# A Helical Minibinder on the Surface of Cathepsin L

The target is CTSL, cathepsin L, a protease that breaks down proteins in the lysosome. The binder is a 71-residue helical minibinder. Structures and outcomes alike were computed, not measured, and no experiment has tested them.

Target sequence: MTGLKISANPTPGKPFVPTVEAGRLPDTMNWTALGYVTEVGNQGQCGSCWAFSVIGALEGQWFRAHQKLVPLSVQDLMDCSTSVGNQGCEGGLIDKSYEFIRKHHGIDTWKSYPYVGKNEKCRFNNATIGATCRGYTDIKKGNEDDLYVAVGSIGPVAVAIDGNQASFGMYKSGVYDEPQCSSTILSHTLLVTGYGTYKGKQYWLAKNSWGTSWGMNGYIMMSRNKKNQCGIANLASYPMV

Starting design sequence: MSEFEQMYRQLQQLVKGLSPEDQEEMREYMERLRELLERMRAGGDDDAEDEAEFRALIREAMRMYLEAIPQ

Computed backbone of the complex, before any changes:
């Protein structure tokens, strides 16, 4: 579990400016159901959550811009971004990952550069680039209302959470509500792919990277509007493509 | 509920939030999607073709929706 590194000197993205009034957004959003999200991956014995989340957010924005869902290489990001301070299976930084992708002209497709779940030499190939980005947008720290507008109008969003609670590892179904979750100590990353309400409880729908046997076919419903539980709105971002 | 029914219902809810003018621009797409969904529910030899067209139309309809909401 784990794989998120927190930078002492974070590189800020473009600040998110909500342009759609919350009252005009749907009560339920599911980008996975709409075809914006690739299959659930599995980190294995590798702390690569940071790469899965960055790649998932890029896949969604690329689909939005180009009408084509292209599975992108988590392994490429892991192996090739060490120069920006990422450490592959030993952890990585979301903001540095977007900057790497922008500066180094993209990310290969998953098909051309598949996941092996360990650190390898960079094998990036210009001939098989699947996507690029032009930078990234940051959601205001702790602001679940802005996250709602972003998820409701932009697409899937990479987020960070306190993933260290035993109840997270044992999650099976329902709205995850863990009172002991830290809203400030972040250890794991997810891809928020939607939101809604289930049996009267508001949730964020999030894609994990622990395979389909965890949670709800690899997804979790995280508590929403419950005092930024688990810190879900503290390090949220999406790439600009 | 099939994945296609979920796609349709999600898009339908999104479209309801648009102005009447924008809803009218999407009417033909929504009608065709509904027709395809009905054909797929009935089953038949054309399901693969219907599924491909459904996905293509969802993509185009979402593009139109996202252009219609404020940037």
């Amino acid at each position: 579990m784990t794989g998120l590194k927190i930078s002492a000197n974070p590189t800020p993205g473009k600040p998110f400016v909500p342009t759609v009034e919350a009252g005009r957004l749907p009560d339920t959003m599911n980008w996975t159901a709409l075809g914006y999200v690739t299959e659930v991956g599995n980190q294995g014995q590798c702390g690569s959550c940071w790469a899965f989340s960055v790649i998932g957010a890029l896949e969604g924005q690329w689909f939005r811009a180009h009408q084509k869902l292209v599975p992108l290489s988590v392994q490429d990001l892991m192996d090739c971004s060490t120069s920006v301070g990422n450490q592959g299976c030993e952890g990585g930084l979301i903001d540095k990952s977007y900057e790497f992708i922008r500066k180094h002209h993209g990310i290969d497709t998953w098909k051309s550069y598949p996941y092996v779940g360990k650190n390898e030499k960079c094998r990036f190939n210009n001939a098989t680039i699947g996507a690029t980005c032009r930078g990234y947008t940051d959601i205001k720290k702790g602001n679940e209302d802005d996250l709602y507008v972003a998820v409701g109008s932009i697409g899937p969003v990479a987020v960070a959470i306190d993933g260290n609670q035993a109840s997270f590892g044992m999650y099976k179904s329902g709205v995850y509500d863990e009172p002991q979750c830290s809203s400030t100590i972040l250890s794991h990353t997810l891809l928020v792919t939607g939101y809604g309400t289930y049996k009267g409880k508001q949730y964020w729908l999030a894609k994990n990277s622990w395979g389909t046997s965890w949670g709800m076919n690899g997804y979790i419903m995280m508590s929403r509007n419950k005092k930024n539980q688990c810190g879900i709105a503290n390090l949220a971002s999406y790439p600009m493509v | 509920m099939s994945e296609f029914e979920q796609m349709y219902r999600q898009l339908q809810q999104l479209v309801k939030g648009l102005s009447p003018e924008d809803q009218e621009e999407m009417r033909e797409y929504m009608e065709r999607l509904r027709e395809l969904l009905e054909r797929m529910r009935a089953g038949g030899d054309d399901d693969a073709e219907d599924e491909a067209e459904f996905r293509a139309l969802i993509r185009e309809a979402m593009r139109m929706y996202l252009e219609a909401i404020p940037q």

The starting design laid its first and third helices against the target. From helix 1, Met7 packed on the target's Ala33, and Leu14 on its Pro26 and Met29. Between them, the side chain of Gln10 hydrogen-bonded to the backbone of target Thr28 and Asn30 while packing on Met29 and Leu34. From helix 3, Arg59 lay on the target's Phe63, Met62 on Trp31, Leu34 and Tyr36, and Leu66 on Arg64. At the end of that helix, Ile69 met Ser153, and Pro70 met Val20 and Arg24. The patch is therefore mostly greasy and aromatic, with a positively charged edge.

Each design below applied one or more swaps to the baseline, meaning the best design so far.

## 1. Isoleucine 58 to tryptophan, tyrosine 65 to valine, proline 70 to leucine

The thing to know about swapping isoleucine 58 to tryptophan, tyrosine 65 to valine and proline 70 to leucine together is that it was predicted to weaken the interaction with the target, and by a large margin. The baseline stayed as it was. Ile58 and Tyr65 had only grazed the target's Leu34 and Pro26, while Pro70 packed on Val20 and Arg24. The new side chains could not be placed reliably, so the contacts do not explain the loss or divide it among the swaps.

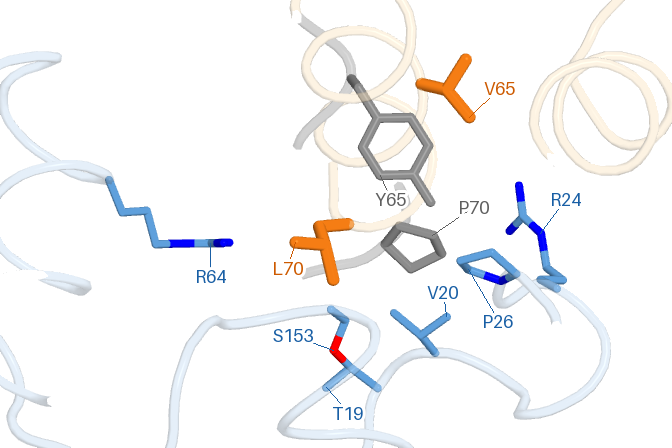
Proline 70 to leucine and tyrosine 65 to valine, with old side chains in gray, new ones in orange and target residues, including Val20, Arg24 and Pro26, in blue. In every panel, a dashed line is a polar contact in that particular model; only those that persist from model to model count as bonds in the text.

## 2. Glutamate 60 to tyrosine

The outcome of swapping glutamate 60 to tyrosine was a large predicted loss of binding to the target, and the baseline was kept. Glu60, on helix 3, had no steady contact with the target, so no known interaction was given up. The position of Tyr60 was itself uncertain. Tyrosine is bulkier and lacks glutamate's charge, but the contacts do not show why that should cost so much here.

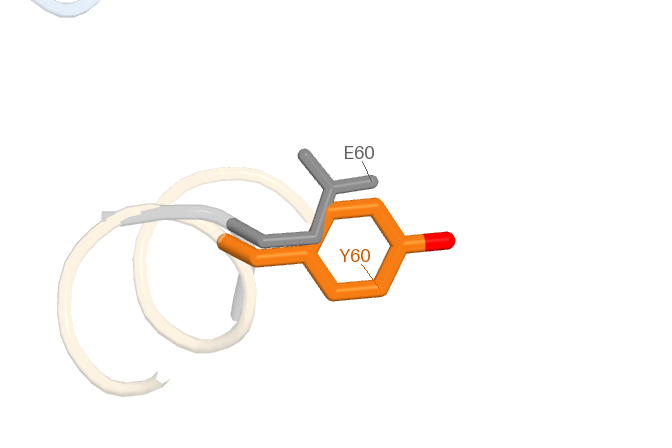
Glutamate 60 to tyrosine, with no target residue close enough to be drawn.

## 3. Methionine 7 to arginine, arginine 59 to histidine

Under the paired swaps of methionine 7 to arginine and arginine 59 to histidine, binding to the target was predicted to be worse, and the baseline did not change. Met7 had packed on the target's Ala33, and Arg59 on its Phe63. Neither replacement settled into a dependable position. Arginine puts a charge where a greasy side chain had met alanine, which may have hurt, but the pair cannot be separated here.

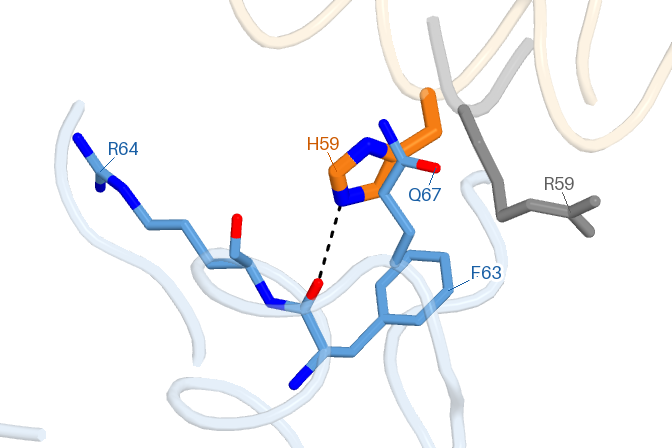
Arginine 59 to histidine, near the target's Phe63, Arg64 and Gln67.

## 4. Methionine 7 to tyrosine, glutamine 10 to tyrosine, proline 70 to asparagine

The thing to know about the swaps of methionine 7 and glutamine 10 to tyrosine, with proline 70 to asparagine, is that together they were predicted to weaken the interaction with the target. The baseline carried on unchanged. At stake were Met7's packing on Ala33, Gln10's side-chain hydrogen bonds to the backbone of Thr28 and Asn30, and Pro70's packing on Val20 and Arg24. The new contacts were too uncertain to read. Two bulky rings on helix 1 may have been hard to fit, though asparagine 70 could also have contributed.

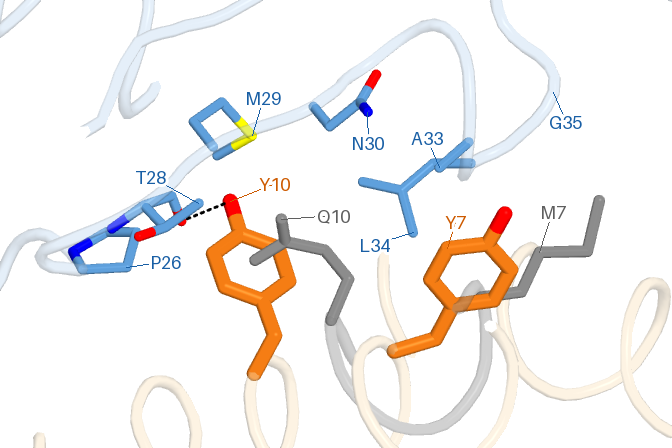
Glutamine 10 and methionine 7, both to tyrosine, near target residues including Thr28, Asn30, Ala33 and Leu34.

## 5. Alanine 52 to lysine, methionine 62 to valine, tyrosine 65 to asparagine

The outcome of swapping alanine 52 to lysine, methionine 62 to valine and tyrosine 65 to asparagine was a large predicted loss of binding to the target. The baseline held. Ala52 had no steady contact and Tyr65 only brushed Pro26, but Met62 packed on the target's Trp31, Leu34 and Tyr36. Valine is shorter and may not have filled that space. This remains a guess, since none of the three new residues was confidently placed.

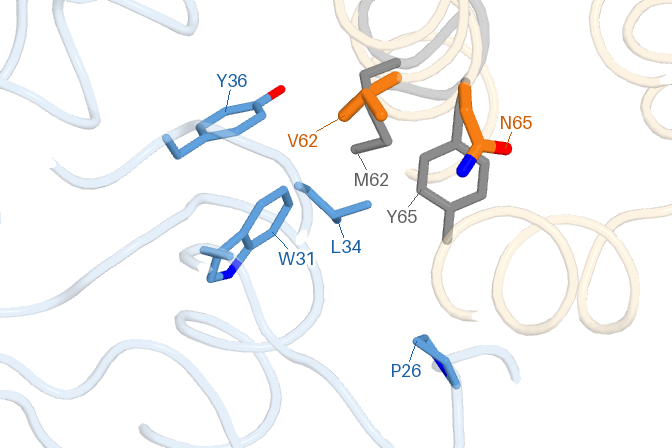
Methionine 62 to valine and tyrosine 65 to asparagine, near the target's Pro26, Trp31, Leu34 and Tyr36.

## 6. Isoleucine 69 to leucine

Under the swap of isoleucine 69 to leucine, binding to the target was predicted to be better by a large margin, and this design became the baseline. Ile69, near the end of helix 3, had packed on the target's Ser153. Leu69 kept that contact and added Val20, while the backbone of neighboring Pro70 gained a hydrogen bond to Thr19. The two side chains are equally greasy but differently branched, so the gain probably reflects shape more than polarity.

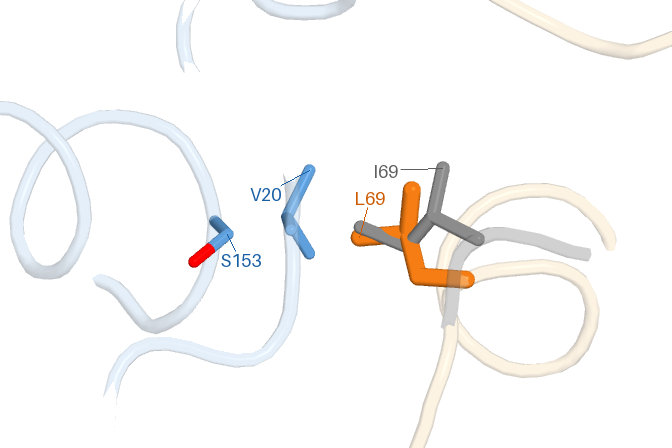
Isoleucine 69 to leucine, beside the target's Val20 and Ser153.

## 7. Glycine 17 to alanine, arginine 63 to glutamine, proline 70 to glutamate

The thing to know about swapping glycine 17 to alanine, arginine 63 to glutamine and proline 70 to glutamate is that the set was predicted to leave the interaction with the target about as it was. It was not carried forward. Ala17 packed on Pro26, where Gly17 had only grazed Arg24, and residue 63 still just reached Gln67. Glu70 formed a salt bridge with the target's Arg64, but Pro70's contacts with Thr19 and Val20 went. The backbones of Ala68 and Leu69 gained hydrogen bonds to Arg24. Gains and losses may simply have offset each other.

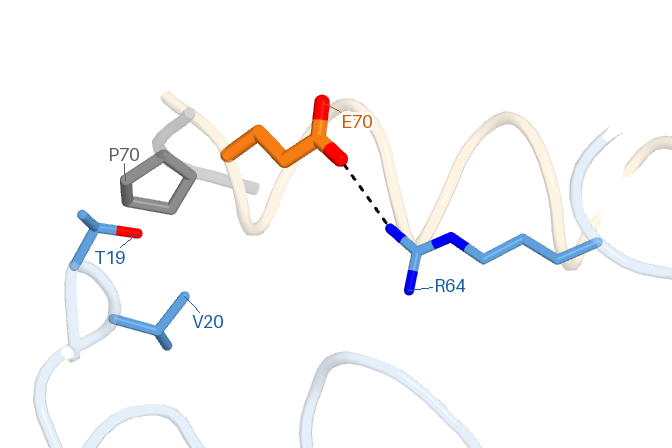
Proline 70 to glutamate, near the target's Thr19, Val20 and Arg64.

## 8. Glutamine 10 to valine, leucine 69 to tyrosine

The outcome of swapping glutamine 10 to valine and leucine 69 to tyrosine was a large predicted loss of binding to the target, so the baseline stood. Val10 still packed on the target's Asn30 and Leu34 but lost Met29 and both hydrogen bonds to the backbone of Thr28 and Asn30. Tyr69 kept Val20 and Ser153 and added Leu25, yet Pro70's contacts with Thr19 disappeared. Valine cannot make side-chain hydrogen bonds, a likely part of the cost, although tyrosine's share is unknown.

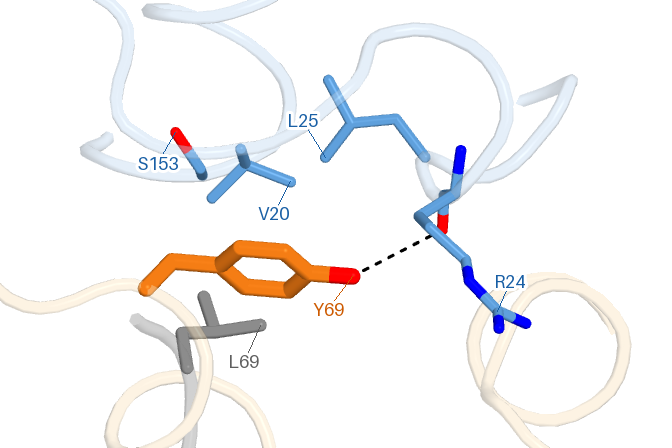
Leucine 69 to tyrosine, near the target's Val20, Arg24, Leu25 and Ser153.

## 9. Methionine 7 to arginine

Under the swap of methionine 7 to arginine, made alone this time, binding to the target was predicted to be much worse. The baseline was retained. In this baseline Met7 only lightly touched the target's Ala33 and Leu34, and Arg7 had no reliable position. A charged side chain beside two greasy residues is a plausible reason for the loss, though its size is surprising for so light a contact.

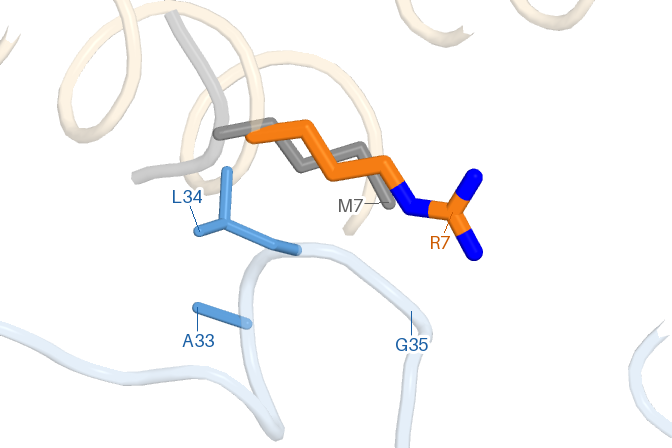
Methionine 7 to arginine, near the target's Ala33, Leu34 and Gly35.

## 10. Glutamine 10 to histidine, arginine 59 to leucine

The thing to know about swapping glutamine 10 to histidine and arginine 59 to leucine is that the pair was predicted to weaken the interaction with the target severely. The baseline remained in place. His10 kept its packing on Met29 and Leu34 but hydrogen-bonded only to the backbone of Asn30, no longer to that of Thr28. Leu59 held Phe63 and Gln67 and added Tyr36. Elsewhere, Leu66 lost Arg64, Leu69 lost Ser153, and Pro70 lost its backbone hydrogen bond to Thr19. Those losses may matter, but the contacts do not fully account for so large a drop.

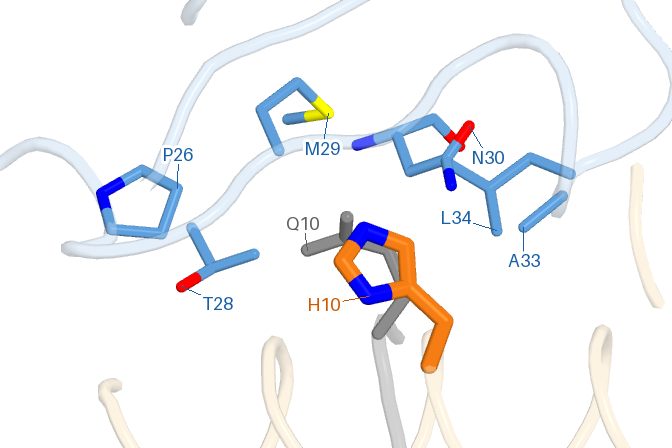
Glutamine 10 to histidine, near target residues including Thr28, Met29, Asn30 and Leu34.

## 11. Arginine 59 to phenylalanine, proline 70 to serine

The outcome of swapping arginine 59 to phenylalanine and proline 70 to serine was a predicted gain in binding to the target, and the design became the new baseline. Phe59 kept the target's Phe63 and Gln67 and added Arg64. Ser70 merely grazed Val20 and Arg24, giving up the backbone hydrogen bond to Thr19. Leu66 gained Trp31 and Ser153, while Gln10 lost Met29 and its hydrogen bond to Asn30. An aromatic ring suits a surface containing Phe63, which may have helped, but the two swaps were not tested apart.

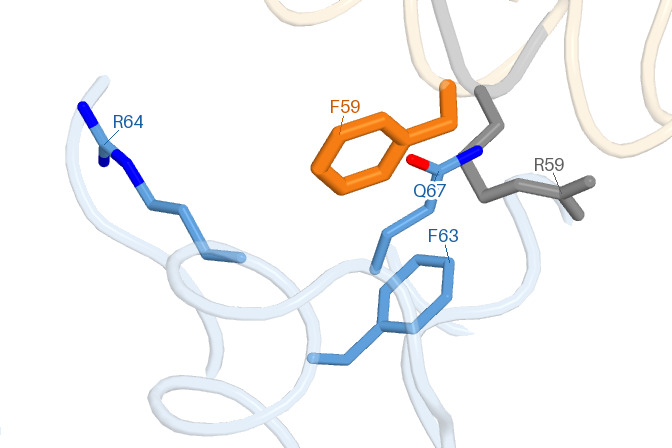
Arginine 59 to phenylalanine, against the target's Phe63, Arg64 and Gln67.

## 12. Phenylalanine 59 to asparagine, methionine 62 to tryptophan

Under the swaps of phenylalanine 59 to asparagine and methionine 62 to tryptophan, binding to the target was predicted to be far worse, leaving the baseline untouched. Phe59 had packed on Phe63, Arg64 and Gln67, and Met62 on Trp31 and Leu34. Neither new side chain was placed with confidence. Asparagine is small and polar, a poor substitute for a ring against Phe63, but tryptophan's bulk could equally be to blame.

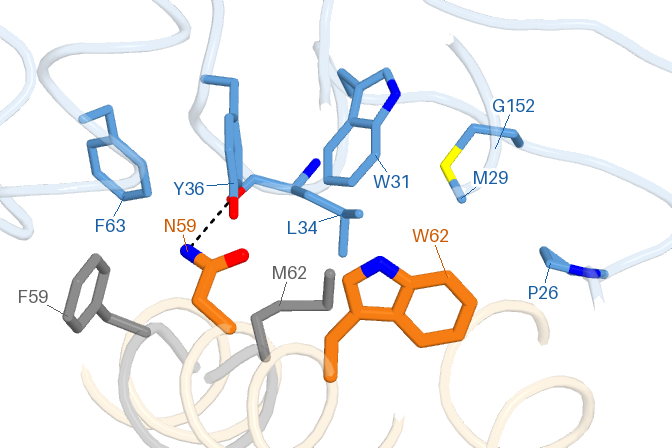
Phenylalanine 59 to asparagine and methionine 62 to tryptophan, near target residues including Trp31, Leu34, Tyr36 and Phe63.

## 13. Methionine 62 to serine

The thing to know about swapping methionine 62 to serine is that this single change was predicted to weaken the interaction with the target greatly. The baseline was not replaced. Ser62 kept Leu34, and gained packing and a hydrogen bond with Tyr36, but lost Trp31. Gln10 even recovered Met29 and its hydrogen bond to the backbone of Asn30. Serine is small and polar, so the likeliest cost is the greasy bulk that had covered Trp31.

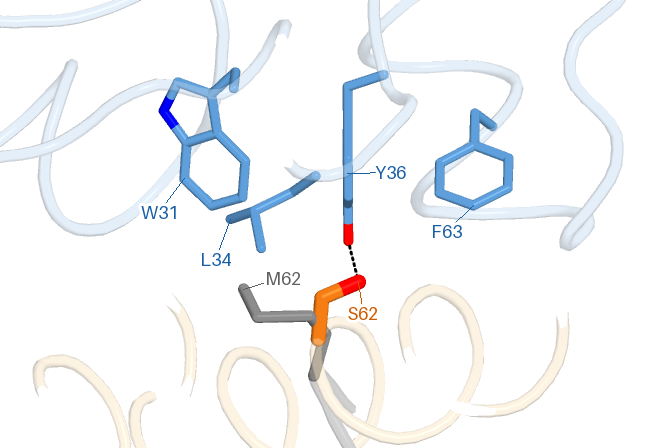
Methionine 62 to serine, near the target's Trp31, Leu34, Tyr36 and Phe63.

## 14. Leucine 14 to tryptophan, phenylalanine 59 to tyrosine

The outcome of swapping leucine 14 to tryptophan and phenylalanine 59 to tyrosine was a large predicted loss of binding to the target, and the baseline survived. Leu14 had packed on Pro26 and Met29, and Phe59 on Phe63, Arg64 and Gln67. The new poses were unreliable. Tryptophan may be too large for leucine's place, while tyrosine adds a polar hydroxyl to the ring. Either could have done the damage.

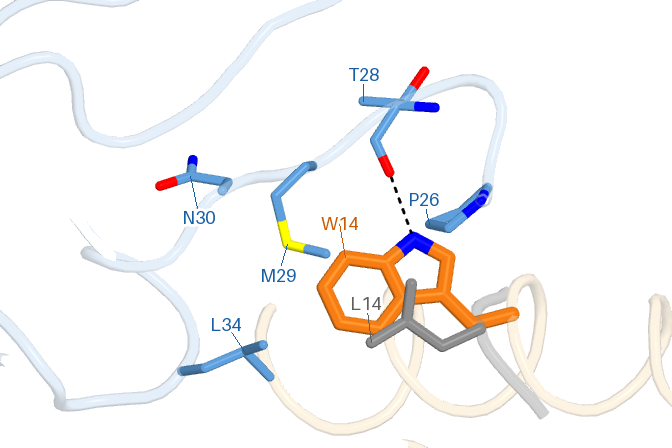
Leucine 14 to tryptophan, near target residues including Pro26, Met29 and Leu34.

## 15. Glutamine 13 to isoleucine

Under the swap of glutamine 13 to isoleucine, binding to the target was predicted to be essentially unaffected, and the baseline was left alone. Gln13 had no steady contact, and Ile13 just brushed the target's Thr28. Nearby, Gln10 picked up packing on Met29 and Asn30. Position 13 probably sits too far out for its chemistry to count for much.

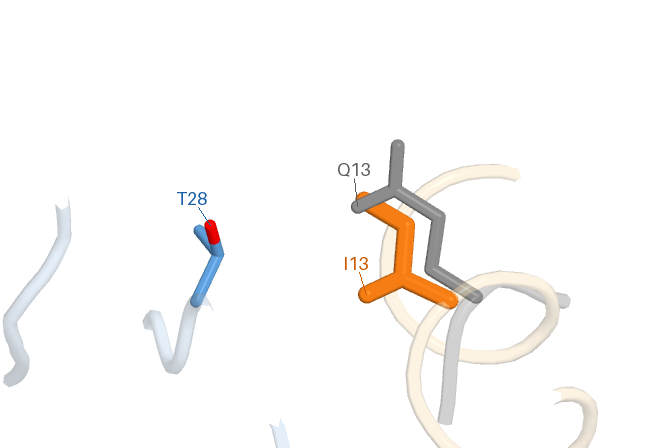
Glutamine 13 to isoleucine, near the target's Thr28.

## 16. Glutamine 6 to glutamate, alanine 61 to glycine, alanine 68 to leucine

The thing to know about swapping glutamine 6 to glutamate, alanine 61 to glycine and alanine 68 to leucine is that the trio was predicted to strengthen the interaction with the target. It became the baseline. Glu6 barely reached Ala33, Gly61 touched nothing, and residue 68 kept the same backbone hydrogen bond to Arg24. Leu66 actually lost its packing on Arg64. The contacts do not explain the gain, and no one swap can claim it.

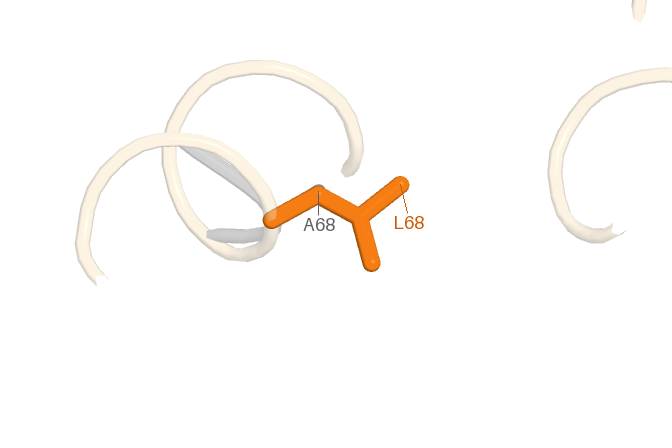
Alanine 68 to leucine, with no target residue close enough to be drawn.

## 17. Glutamate 6 to aspartate, leucine 69 to serine

The outcome of swapping glutamate 6 to aspartate and leucine 69 to serine was a large predicted loss of binding to the target, and the baseline stayed. Glu6 had only grazed Ala33, whereas Leu69 packed on Val20 and Arg24, with a backbone hydrogen bond to Arg24. The replacements had no trustworthy pose. Serine's small, polar side chain offers little to pack on Val20, which makes it the likelier culprit, though not a proven one.

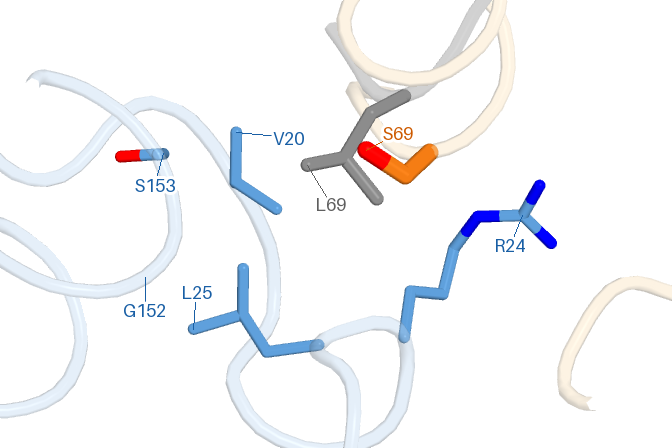
Leucine 69 to serine, near target residues including Val20, Arg24 and Ser153.

## The final design

The best design overall was the one from section 16, predicted to bind far better than the starting design.

Final design sequence: MSEFEEMYRQLQQLVKGLSPEDQEEMREYMERLRELLERMRAGGDDDAEDEAEFRALIFEGMRMYLELLSQ

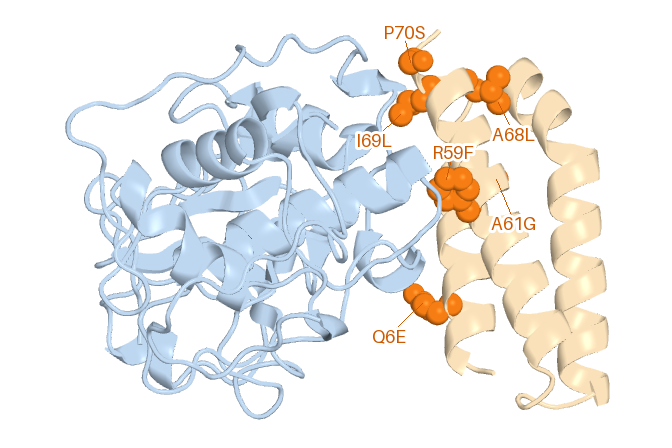
The whole final complex, with the target in pale blue, the binder in pale orange and the side chains that differ from the start as orange spheres.

## What this target wants from a binder

The predictions favor a greasy face on two helices. On helix 3, position 62 wants methionine over Trp31, Leu34 and Tyr36: serine alone was costly, and valine and tryptophan appeared only in losing combinations. Position 69 wants leucine against Val20 and Arg24. It clearly beat isoleucine, while tyrosine and serine lost in company. Position 59 seems to favor phenylalanine against Phe63, though its gain came alongside serine 70. Leu66, on Trp31 and Ser153, was never varied.

On helix 1, position 7 favors methionine near Leu34 and disfavors arginine. Leucine 14 suits Pro26 and Met29, although its only replacement, tryptophan, was tested with another swap. Glutamine 10 is best kept, with some doubt, because all its replacements came in losing combinations.

At the end of helix 3, backbone hydrogen bonds from Leu68, Leu69 and Gln71 to Arg24 complete the interface. Position 70 tolerated serine and glutamate in company, and position 13 accepted isoleucine. What the predictions advise against is charge at position 7, a small polar residue at 62, and tyrosine at 60, where the loss remains unexplained.